A nanobody against an I36 family peptidase inhibitor

The target is a protein of peptidase inhibitor family I36 from Actinomycetes, and the sequence used may be one domain of it. Its binding site is formed by strands and adjoining loops that mix tyrosines with small and polar residues. Every structure and binding outcome described here is computed, with none measured.

The target sequence is: MTTTRKEAPRRRLGRLALVSGAALTLFAALPMSSAYADASGTFYYESATAGSQQIVDPPLHQCTLLYHATGASNQTNATARVYFDANCEREWGTLQPGQYSNNFGSKLYSVKFGS

The starting nanobody is: QVQLVESGGGSVQAGGSLRLSCAASGNISSIENMGWFRQAPGKEREGVAALTTSGIFKYYADSVKGRFTVSLDNAKNTVYLQMNSLKPEDTALYYCAASGSGVRLYSPGGEGKDYWGQGTQVTVSA

Predicted complex (target, then binder):
């Protein structure tokens, strides 16, 4: 019998369906508008002030803020370098893919992926 | 030394549930994480789920997220894997593993795990 395709196959490009109007480069959310690559996966961390947090598919080589991070589990495919300051200047150490720390021993304020 | 003993494996129909248990004994105060791996015939061993003994961090493979739940009963030193909505592709020998050193919660083949059980078979029929 007839098997009808009921879905628009292009859902995958779904995000770009919104760009069908050739919208402004304002879809800076378009991944193709950036020269940056992202890591794949999620960086989970505990915040002293905000509880459980996560960063999905974080950008590589860019300093990303952490909100008073007290511990983390790096479930991305990239090395996470974590810092005492908010500008990625004073390194605490690294978490390789799959590594975690339950307690950094301090509150940490930034992370950079890709080393 | 730490000994890990799995139980709870068996045969079920697709859509069914099983609960695996892994009881740890010996020098268990040194263990920082525990988890589950599986190996199907013809495939490489893969991580399924893991948690820190503190319970703060957990890991799940993408293929089991939403269907499997890992938990730990610290009073019994036993880690559990609740497996719901089982599929034929979940058929495998399931291993319990634990580490007392290193800081890795998961790795593709279980690199860095210090202790392994002998495995328990899970078979899911269509």

Residues are numbered sequentially along each chain, without an antibody numbering scheme. At the start, the binder's CDR1 hydrogen-bonds to target Y100, CDR2 spans the surface from target Y44 and E46 to Q75 and Y100, and CDR3 runs beside target P97 to Y100. Each design is made from the running best, initially this nanobody, and compared with it.

The first design carries F57N in CDR2. Binder F57 rests against target Y44, E46, G71, A72, S73 and Y100. The mutation is predicted to be very harmful, and no reliable bound arrangement emerges. A small polar amide probably cannot cover the surface that the phenyl ring does.

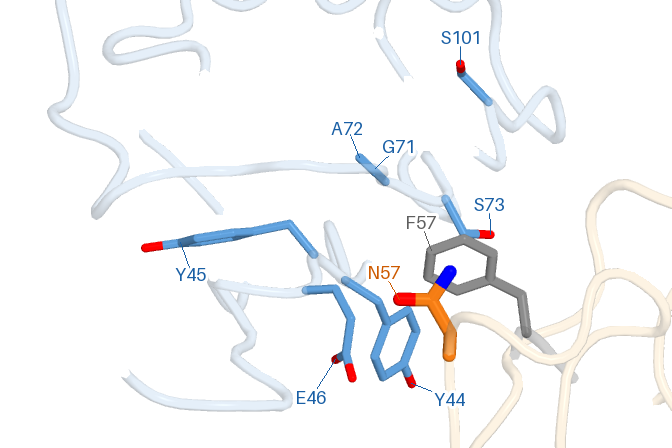
F57N is shown with the old side chain in gray, the new one in orange, and target Y44, Y45, E46, G71, A72, S73 and S101 in blue. Dashes in these pictures mark polar contacts in a single prediction; the description keeps to bonds found in a majority of the models.

N33Y+F57Y adds a hydroxyl to that ring and replaces binder N33, the CDR1 residue hydrogen-bonded to target Y100. By the model, this design is far less likely to bind. Its placement on the target is uncertain. Either tyrosine could crowd the interface, but their effects cannot be separated.

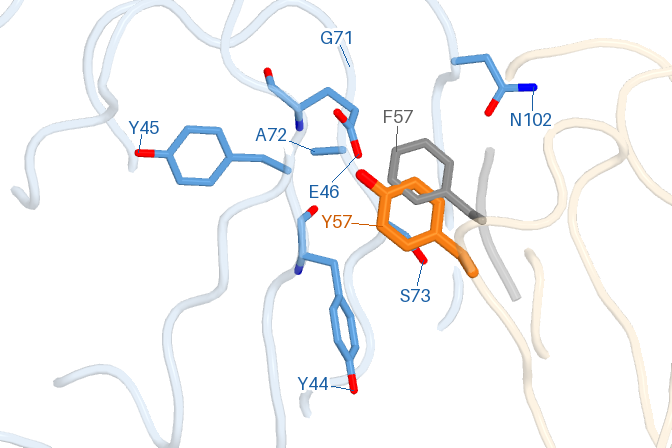
F57Y is shown with target Y44, Y45, E46, G71, A72, S73 and N102.

R104L replaces a CDR3 arginine that hydrogen-bonds to the backbone of target P97 and lies against Q99. The design is far inferior by the score and yields no dependable complex. Leucine lacks arginine's reach and its flat, hydrogen-bonding end group, and either loss may matter.

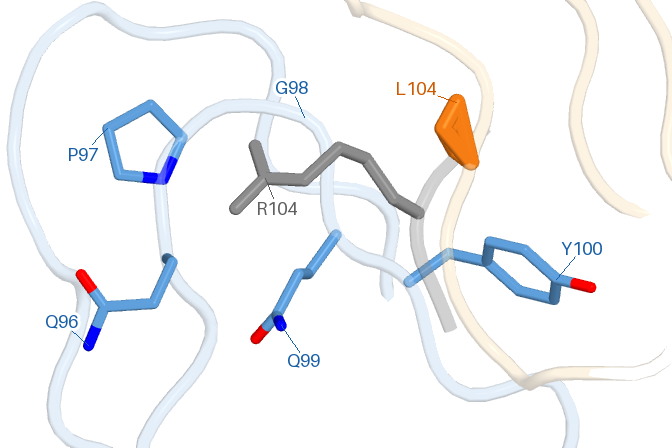
R104L is laid onto the earlier design's pose, beside target Q96 to Y100.

F57I puts a branched aliphatic side chain in place of the ring that contacts target Y44, Y100 and their neighbors. It is predicted to be very harmful, leaving the binder without a well-defined position. Hydrophobicity alone appears insufficient here.

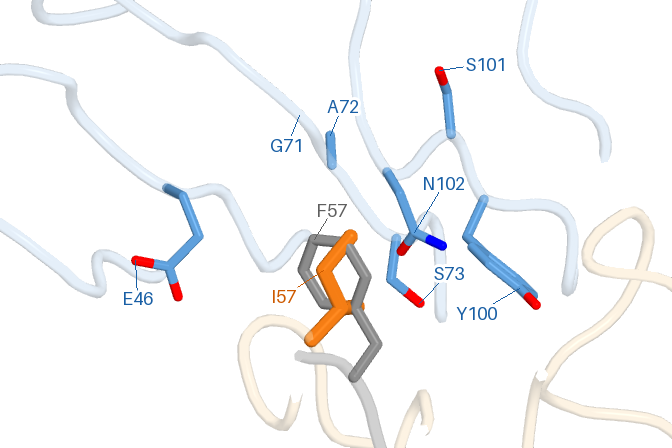
F57I is shown with target E46, G71 to S73 and Y100 to N102.

F57P+R104V removes both that ring and the arginine that meets target P97 and Q99. The model finds binding far less likely and settles on no clear complex. Proline may distort the CDR2 backbone and valine may be too short, though neither is tested alone here.

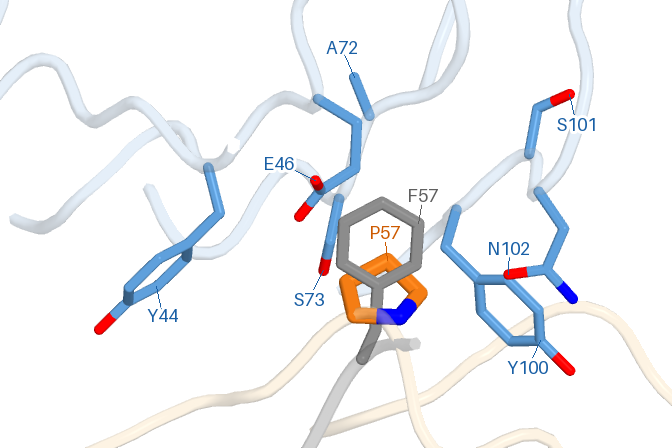
F57P is shown with target Y44, E46, A72, S73 and Y100 to N102.

K113S changes a CDR3 lysine that has no consistent contact with the target. By the score, the design is far inferior, and it cannot be placed reliably. The contacts do not explain this; an effect on the loop's shape is one possibility.

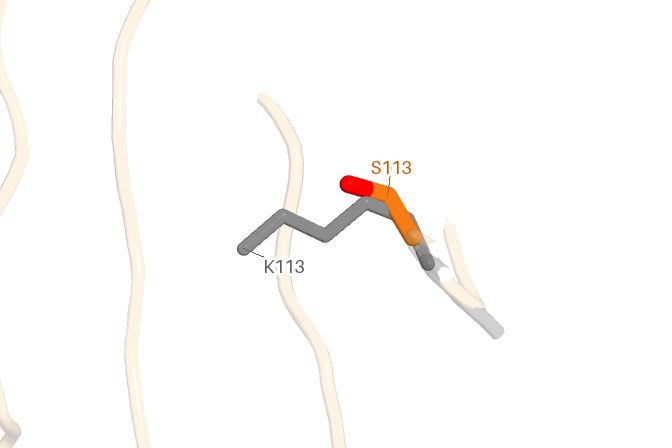
K113S is shown, with no target residue near enough to draw.

L105T+Y106N alters adjacent CDR3 residues. Binder L105 forms a backbone-to-backbone hydrogen bond with target G98 and leans on Y100, while binder Y106 lies against target Q75 and G98. The pair is predicted to be very harmful, with no trustworthy bound structure. The smaller polar side chains presumably give up packing, though each one's share is unknown.

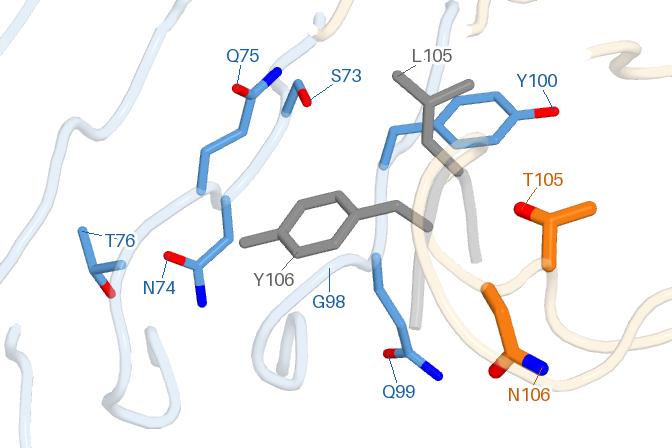
L105T and Y106N are laid onto the earlier design's pose, beside target S73 to T76 and G98 to Y100.

V103N replaces a CDR3 valine that touches target Q99 and pairs its backbone with that of target Y100. The mutation is predicted to be helpful, and this design becomes the running best. Binder N103 keeps the same contacts, so they do not account for the gain. An amide may simply suit the neighboring target glutamine better than valine does.

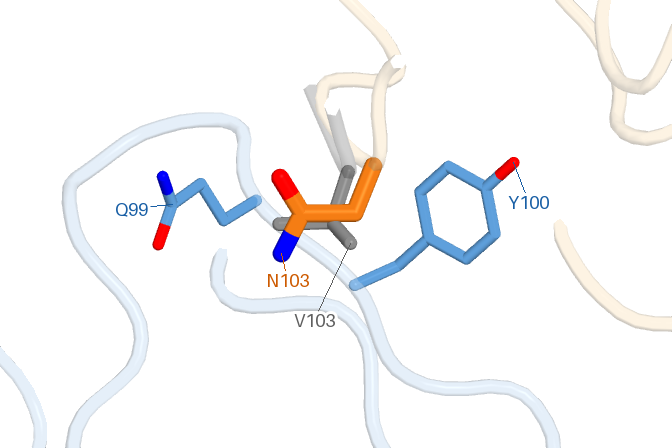
V103N is shown with target Q99 and Y100.

With V103N carried forward, F57Y+Y106L changes the ring beside target Y44 and Y100 and the ring against target Q75 and G98. The design is far less likely to bind, by the model, and its position on the target is unresolved. The added hydroxyl at binder position 57 may fit poorly, but it again comes with a second mutation.

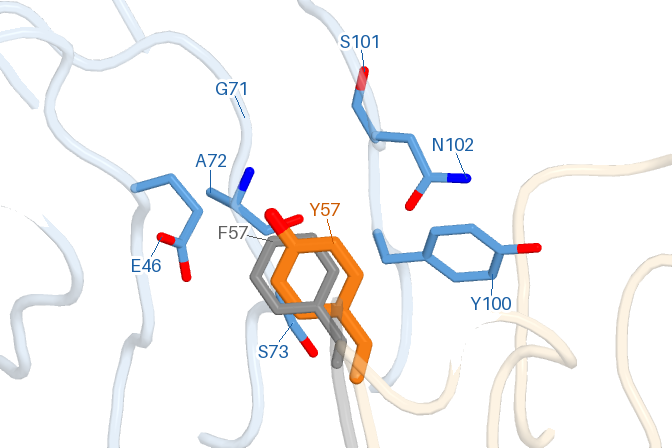
F57Y is shown with target E46, G71 to S73 and Y100 to N102.

Y106L alone replaces the tyrosine that contacts target Q75 and G98. It is predicted to be very harmful and gives no reliable complex. This mutation could therefore explain the preceding result by itself. A flat ring likely fits over the target's glutamine and glycine better than branched leucine.

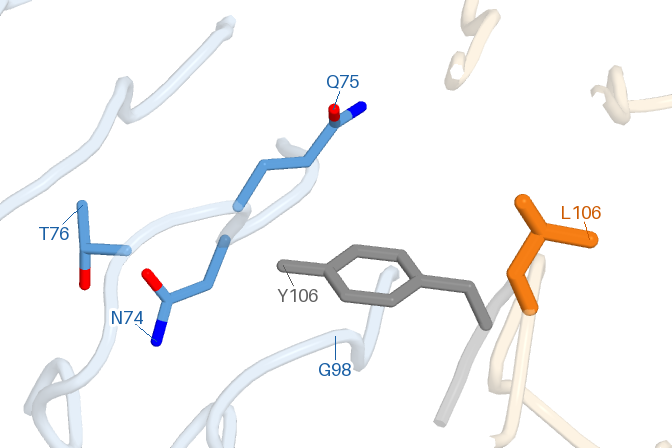
Y106L is shown with target N74, Q75, T76 and G98.

Y59W+R104F changes both CDR2 and CDR3. Binder Y59 rests on target Q75, and in the running best binder R104 hydrogen-bonds to the backbone of target P97 and contacts G98 and Q99. The design is superior by the score and becomes the running best, carrying both mutations forward with V103N.

Binder W59 stays on target Q75, while F104 gives up the hydrogen bond and lies across target Q96, G98 and Q99. Binder N103 also gains packing against target Y100 and a hydrogen bond to its backbone. Broad rings plausibly suit these glutamine-rich surfaces, since amides offer flat faces to pack against, but neither mutation can be credited alone.

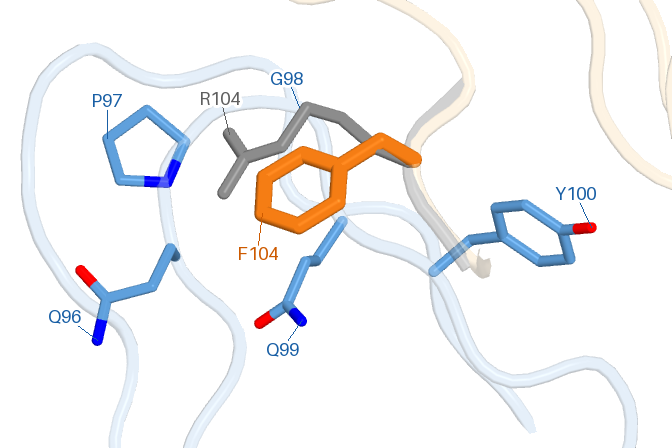
R104F is shown with target Q96 to Y100.

F104I exchanges the ring on target Q96, G98 and Q99 for isoleucine. The mutation is predicted to be harmful. Binder I104 only grazes target G98, Q99 and Y100, binder N103 loses a hydrogen bond to target Q99, and binder Y106 loses its packing on target Q75. The ring may thus help seat the surrounding loop as well as making its own contacts.

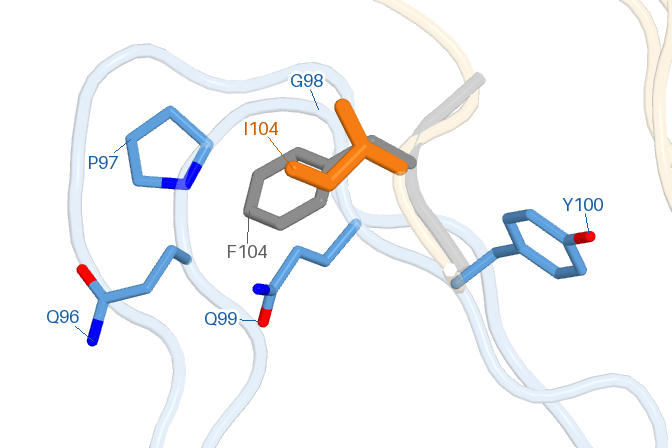
F104I is shown with target Q96 to Y100.

E32Y+S54T changes two peripheral residues: E32 in CDR1 brushes target Y100, and S54 in CDR2 scarcely reaches target N102. By the model, the design is far less likely to bind. Binder Y32 makes a backbone hydrogen bond to target Y100 and T54 remains marginal, while binder Y106 loses its packing against target Q75. These modest shifts do not readily explain so large a decline.

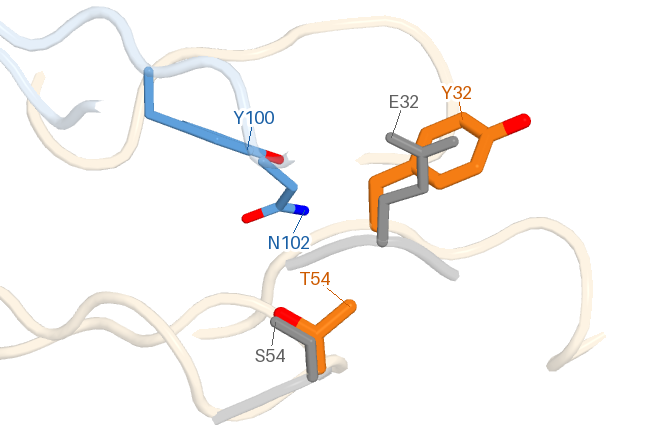
E32Y and S54T are shown with target Y100 and N102.

F104V puts valine in place of the phenylalanine covering target Q96, G98 and Q99. The design is inferior by the score. Like isoleucine, valine makes only glancing contact with target G98 to Y100, and the bond from binder N103 to target Q99 and the packing of binder Y106 on target Q75 again disappear. Short branched side chains seem unable to span this stretch.

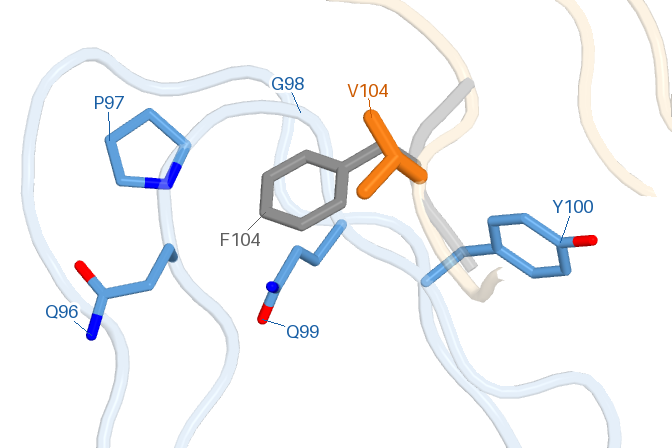
F104V is shown with target Q96 to Y100.

F57W+N103G enlarges the ring on target Y44, E46, G71 to S73 and Y100, and removes an amide that packs and hydrogen-bonds with target Q99 and Y100. The pair is predicted to be harmful. Binder W57 keeps the old contacts, adds target Y45 and hydrogen-bonds to target N102, whereas G103 retains only its backbone pairing with target Y100. The loss at position 103 may outweigh any gain at 57, but extra contacts do not establish that tryptophan helps.

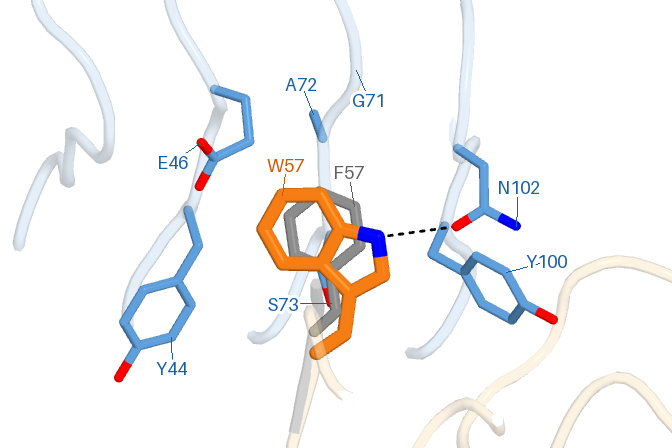
F57W is shown with target Y44, E46, G71 to S73, Y100 and N102.

F104I+Y106F replaces the ring on target Q96, G98 and Q99 and removes the hydroxyl from the ring on target Q75 and G98. The design is less likely to bind, by the model. Binder I104 again makes little contact, while F106 holds both of tyrosine's partners. Since F104I alone fares similarly, the ring at 106 probably matters more than its hydroxyl.

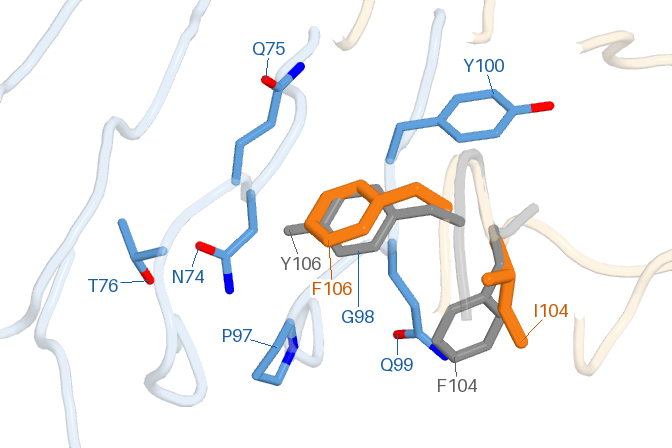
F104I and Y106F are shown with target N74 to T76 and P97 to Y100.

F57L substitutes leucine for the ring that meets target Y44, E46, G71 to S73 and Y100. The design is far inferior by the score, with no convincing placement on the target. Together with asparagine and isoleucine, leucine points to a need for a broad aromatic face here.

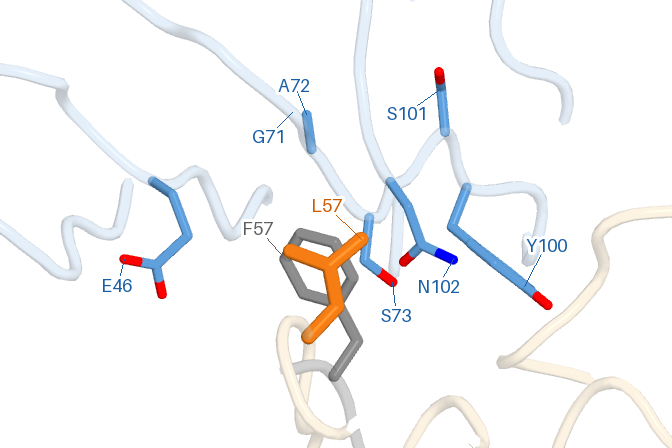
F57L is shown with target E46, G71 to S73 and Y100 to N102.

The best design overall is Y59W+V103N+R104F. It is far superior to the starting nanobody by the score, and its interface is predicted with confidence.

Its sequence is: QVQLVESGGGSVQAGGSLRLSCAASGNISSIENMGWFRQAPGKEREGVAALTTSGIFKWYADSVKGRFTVSLDNAKNTVYLQMNSLKPEDTALYYCAASGSGNFLYSPGGEGKDYWGQGTQVTVSA

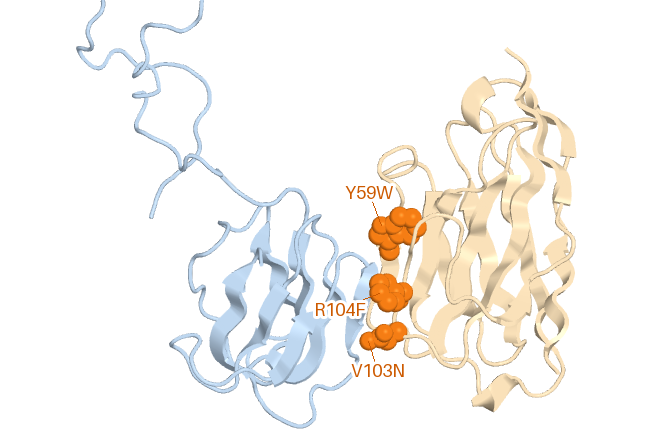
The final complex is shown with the target in pale blue, the binder in pale orange, and the side chains changed by Y59W+V103N+R104F as orange spheres.

The predictions favor a binder that pairs its CDR3 backbone with the target's strand, through position 103 to target Y100 and position 105 to target G98, and lays aromatic rings on the surface nearby. They favor phenylalanine at binder position 57, over target Y44, E46, G71 to S73 and Y100, and a ring at 106 against target Q75 and G98. Asparagine is preferred to valine at 103, and phenylalanine to isoleucine or valine at 104. Tryptophan at 59 is supported only in combination with R104F. Binder N33, T52 and L105 complete the packing around target Y100, though none is varied alone.

The predictions disfavor aliphatic or small polar replacements at binder positions 57 and 106, and branched aliphatic residues at 104. They also argue for keeping K113 and avoiding E32Y+S54T, since residues with little or no target contact are not necessarily free to change.